# Side-chain swaps in a minibinder for an MmcQ-like protein

The target is a bacterial MmcQ-like protein. Its binding site spans several strands and neighboring loops, mixing nonpolar side chains with lysines and acidic residues.

Target sequence: MSKFKIYKKICLMLPESEETYPFGPENCVIKVNDKMFAILDEIEISLKCNPDLALDYREMYEGVKPGYHLNKKHWNTVVLESDVKRKAIVEMIIHSYKCVVGKMPKATREMLLTKLEDQMEFLK

Starting 90-residue minibinder: MKKKSLEEEEKEYTEELKKSAGKSKEALEIINEIKEGVEDMDENVKLLKKLGKYYTLEQVKKMEKLAEKAEGKALSLNIMLIVLKKEAKN

All structures and binding effects here are computed and would need confirming by experiment. Each design is made from, and compared with, the best one so far, called the baseline.

## N44M/L77N

The N44M/L77N variant is predicted to keep about the baseline's affinity. Both original residues only graze the target. In helix 3, the new methionine rests against target L70, while the asparagine in helix 5 meets target E44 and hydrogen-bonds to S46. The added contacts bring no clear benefit, and neither swap is kept.

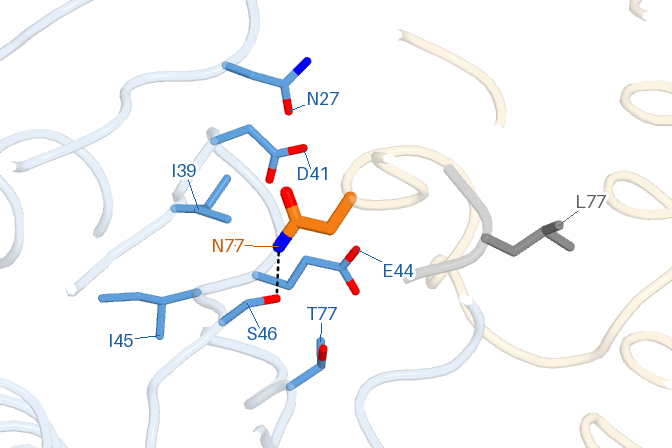
L77N near target E44 and S46, with the old binder laid onto the new pose (old side chain gray, new orange, target blue). In every panel, a dashed line is a polar contact in that particular model; the discussion ignores those that don't recur across predictions.

## E10M/K73H

The computed affinity of E10M/K73H comes out far behind the baseline, with no reliable bound structure. Binder E10, in helix 1, hydrogen-bonds to the backbone of target H69 and forms a salt bridge with target K72. Methionine's side chain can do neither. Since binder K73 has no steady contact, losing the glutamate is the likelier cause.

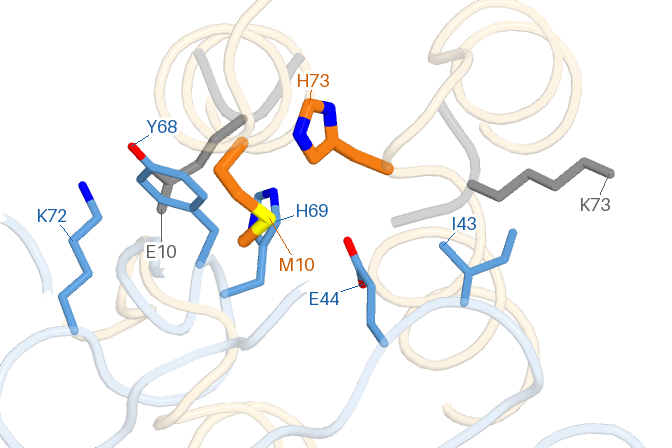
E10M/K73H laid onto the baseline pose, near target E44, H69 and K72.

## A74S

The binder bearing A74S outperforms the baseline in the predictions. This loop residue brushes target E44 as alanine, and H69 too as serine. Elsewhere, binder E9 gains a hydrogen bond to target H69, while contacts with target W75 and M36 are lost. These shifts don't readily explain the gain. A74S joins the baseline.

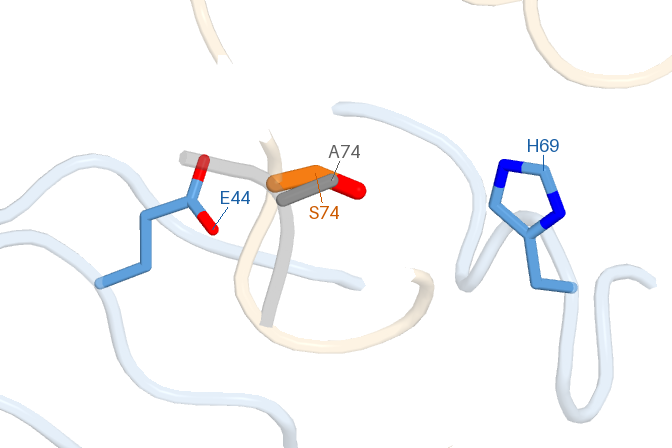
A74S beside target E44 and H69.

## E39S/N44Y

Where E39S/N44Y is made, predicted affinity slips. Serine in the binder's loop makes backbone hydrogen bonds but gives up glutamate's salt bridges to target K48 and K103. Tyrosine trades a hydrogen bond to the backbone of target L70 for packing against Y68 and N71. Either trade could be responsible.

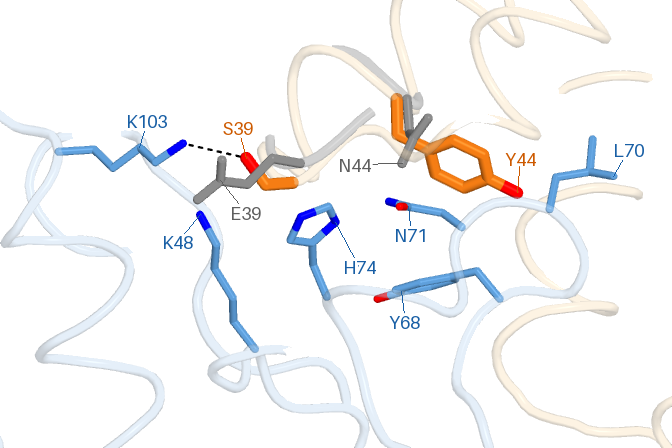
E39S/N44Y among target K48, Y68, L70, N71 and K103.

## L77E

With L77E, modelled binding appears greatly diminished, and no convincing complex forms. The leucine lies against target H69. Since asparagine is tolerated here alongside N44M, the trouble is probably the negative charge more than polarity itself.

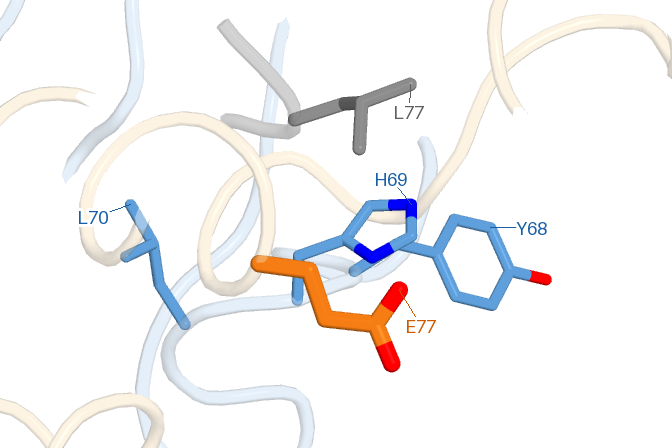
L77E laid onto the baseline pose, near target Y68, H69 and L70.

## E39D

The E39D variant is expected to roughly match the baseline's affinity. Although shorter, aspartate still pairs with target K48 and K103 and touches H74, suggesting that either acid has enough reach. The baseline keeps E39.

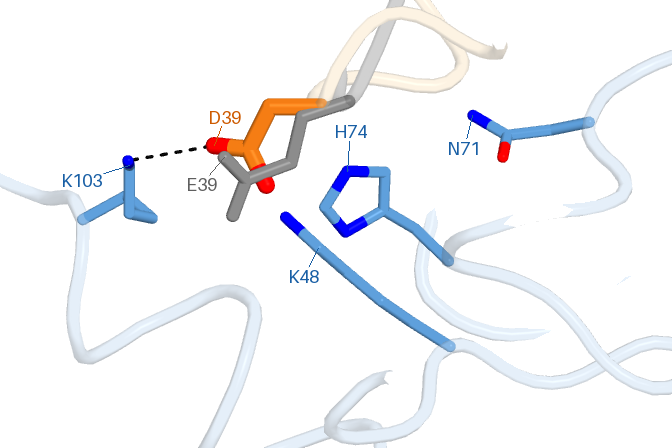
E39D with target K48, H74 and K103.

## M41D

The predicted affinity of M41D falls far behind the baseline, and its placement is uncertain. This helix 3 methionine nestles against target L70 and W75. A short, charged aspartate would likely shed water there with nothing to repay the cost.

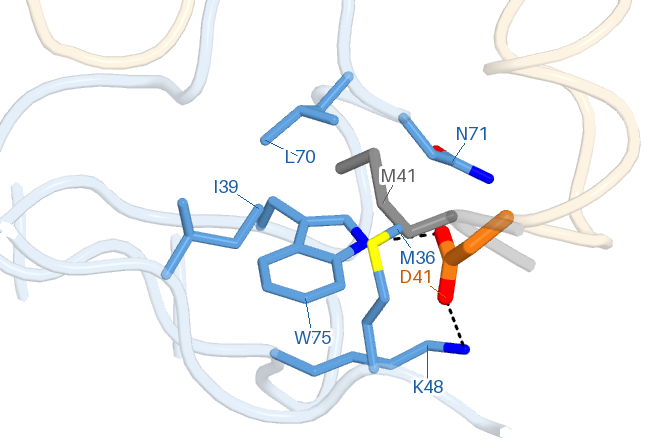
M41D near target M36, L70 and W75.

## E10L/L75N

The binder bearing E10L/L75N is predicted to underperform the baseline. Leucine at position 10 still touches target H69 but loses glutamate's hydrogen bond and salt bridge. In helix 5, asparagine keeps the backbone hydrogen bond to target E44 but loses leucine's packing against N27, I39, L40 and D41. Both losses plausibly matter.

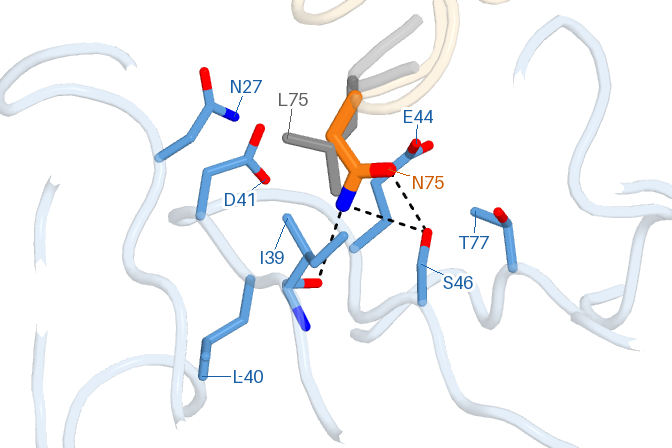
L75N near target N27, I39, L40, D41 and E44.

## K73R/L77R

Where K73R/L77R is made, computed affinity climbs. Unlike the lysine, arginine at loop position 73 engages the target, forming a salt bridge with D41 and leaning on I43. Arginine 77 preserves leucine's contact with target H69. The new contacts point to position 73, though the pair leaves the credit unresolved. Both swaps carry forward.

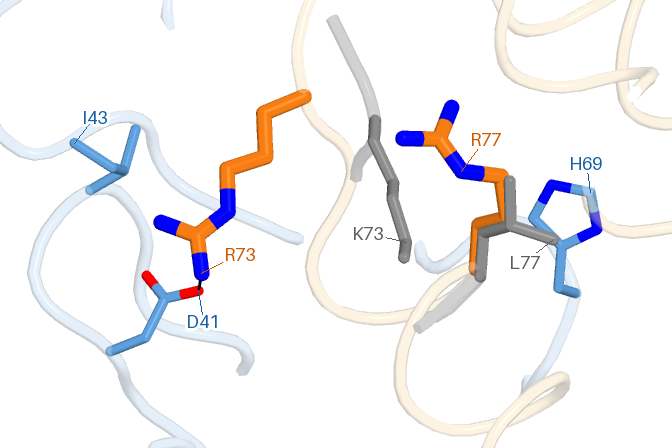
K73R/L77R with target D41, I43 and H69.

## E7L/D42Q

With E7L/D42Q, predicted binding appears sharply diminished, leaving no trustworthy pose. Binder E7, in helix 1, rests on target Y68. Binder D42, in helix 3, pairs with target K31 and hydrogen-bonds to the backbone of M36. Neutral glutamine cannot keep that salt bridge, a possible cause, but E7L may contribute too.

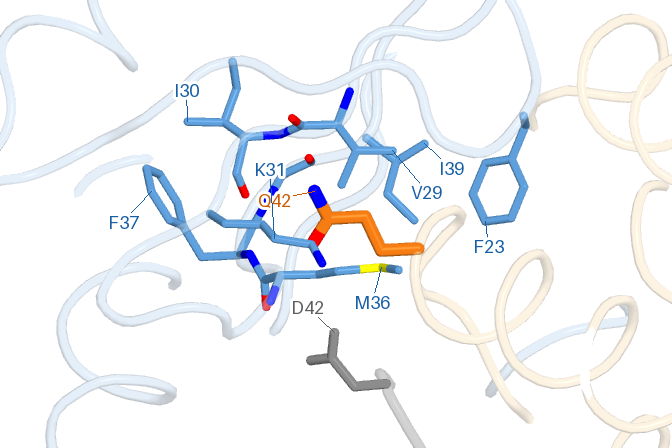
D42Q laid onto the baseline pose, near target K31 and M36.

## L6F/E39Y

The L6F/E39Y variant is predicted to hold about the baseline's affinity. In helix 1, phenylalanine keeps leucine's contact with target K65 but loses Y68. Tyrosine abandons the salt bridges to target K48 and K103. Those bridges may be dispensable, or offset by new packing from binder I34 and K35. Neither swap is kept.

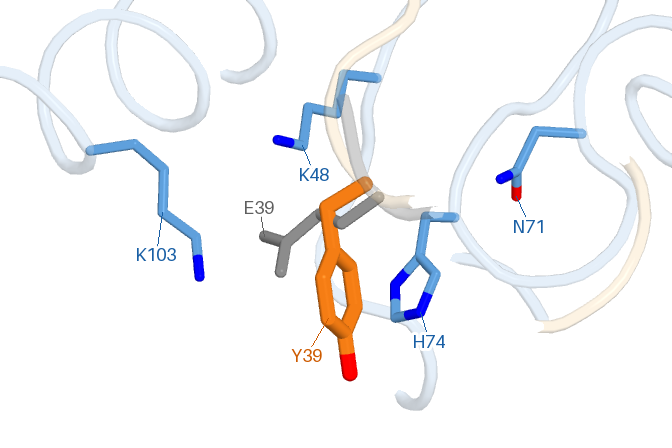
E39Y near target K48, H74 and K103.

## V45M/R73W

The modelled affinity of V45M/R73W comes out ahead of the baseline. In helix 3, methionine extends valine's contact with target F23 to M36 and L70. Tryptophan replaces the salt bridge to target D41 with a hydrogen bond, lies against D41, I43 and E44, and adds a backbone hydrogen bond to target K65. Both swaps enter the baseline.

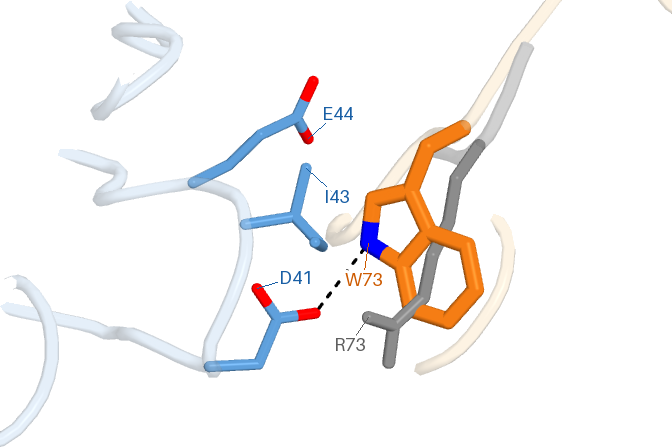
R73W with target D41, I43 and E44.

## D40S/R77H

The binder bearing D40S/R77H underperforms the baseline by a wide predicted margin. Serine removes the binder loop's salt bridge to target K35. Histidine stays against target H69 and adds a hydrogen bond, but binder E10 loses its bond to that residue's backbone. Either disruption could account for the drop.

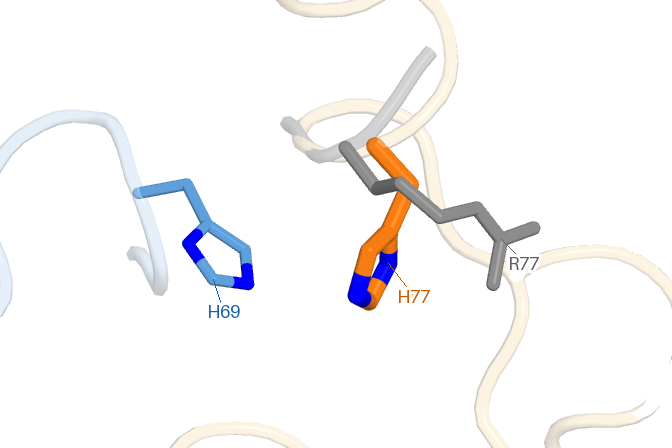
R77H beside target H69.

## W73R

Where W73R is made, expected affinity slips. Arginine forms salt bridges with target D41 and E44 but packs only against I43. With binder M45 unchanged, this reversal isolates the tryptophan, whose broad ring seems to suit the patch better than charge pairing does.

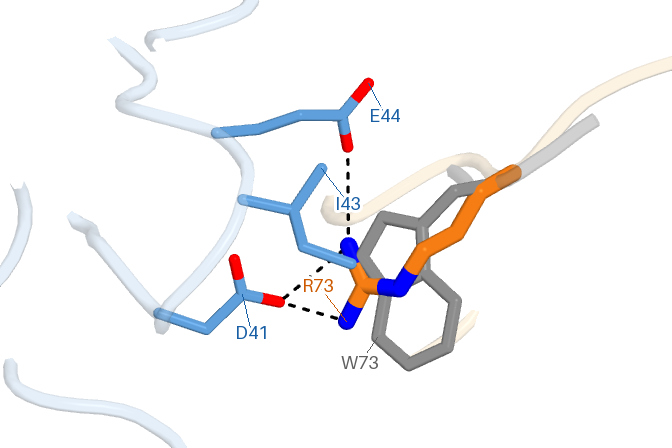
W73R with target D41, I43 and E44.

## M45V

With M45V, computed binding appears essentially unaffected. Valine retains target F23 but no longer reaches M36 or L70. That extra reach apparently adds little, so tryptophan likely supplies most of the V45M/R73W gain. The baseline keeps M45.

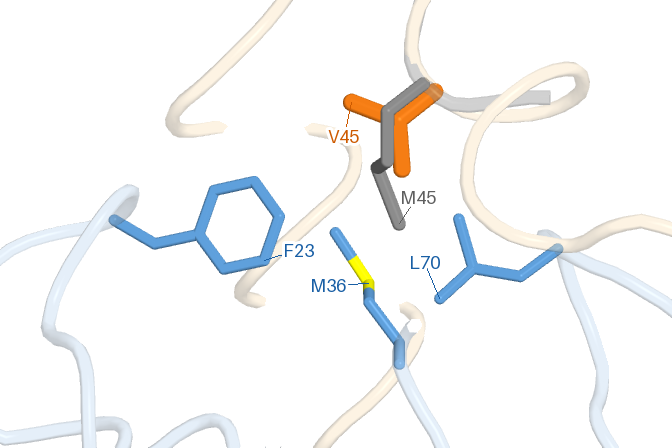
M45V near target F23, M36 and L70.

## Y13I

The Y13I variant is predicted to gain affinity over the baseline. At this helix 1 position, both side chains touch target H69. Elsewhere, binder E9 gains a hydrogen bond to that histidine, and binder S76 and I79 pick up target G67 and N27, respectively. The smaller isoleucine may let its neighbors settle closer. Y13I is kept.

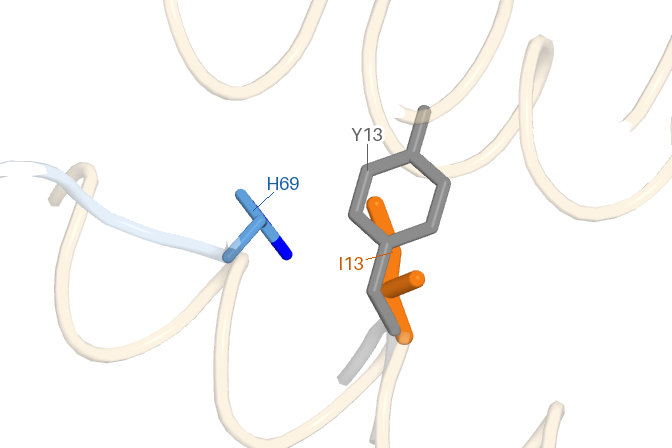
Y13I beside target H69.

## Y13I/V45M/K73W/A74S/L77R together

The best design carries these swaps and is predicted to bind far better than the start.

Final sequence: MKKKSLEEEEKEITEELKKSAGKSKEALEIINEIKEGVEDMDENMKLLKKLGKYYTLEQVKKMEKLAEKAEGWSLSRNIMLIVLKKEAKN

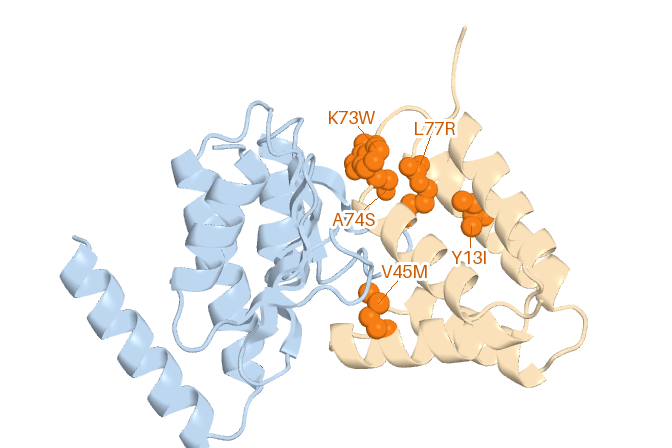
The final complex, with the target pale blue, the binder pale orange and side chains that differ from the start as orange spheres.

## What this target wants

The predictions favor a nonpolar center: binder M41 against target M36, L70 and W75, and probably leucine at 75 along the strand around target I39. Valine or methionine serves at binder position 45, covering target F23 alongside the binder's untested I79, I82 and V83.

Around that center, they favor acids at binder positions 10, 40 and 42, facing target K72, K35 and K31, although this evidence comes from paired swaps. Binder position 39 accepts either acid, and even tyrosine alongside L6F. Single swaps support tryptophan over arginine at 73, serine at 74 and isoleucine at 13. At 77, leucine or arginine fits against target H69.

The clearest things to avoid, by these predictions, are aspartate at binder position 41 and glutamate at 77. Removing the acids at 10, 40 or 42 also looks risky, as does histidine at 77 combined with D40S.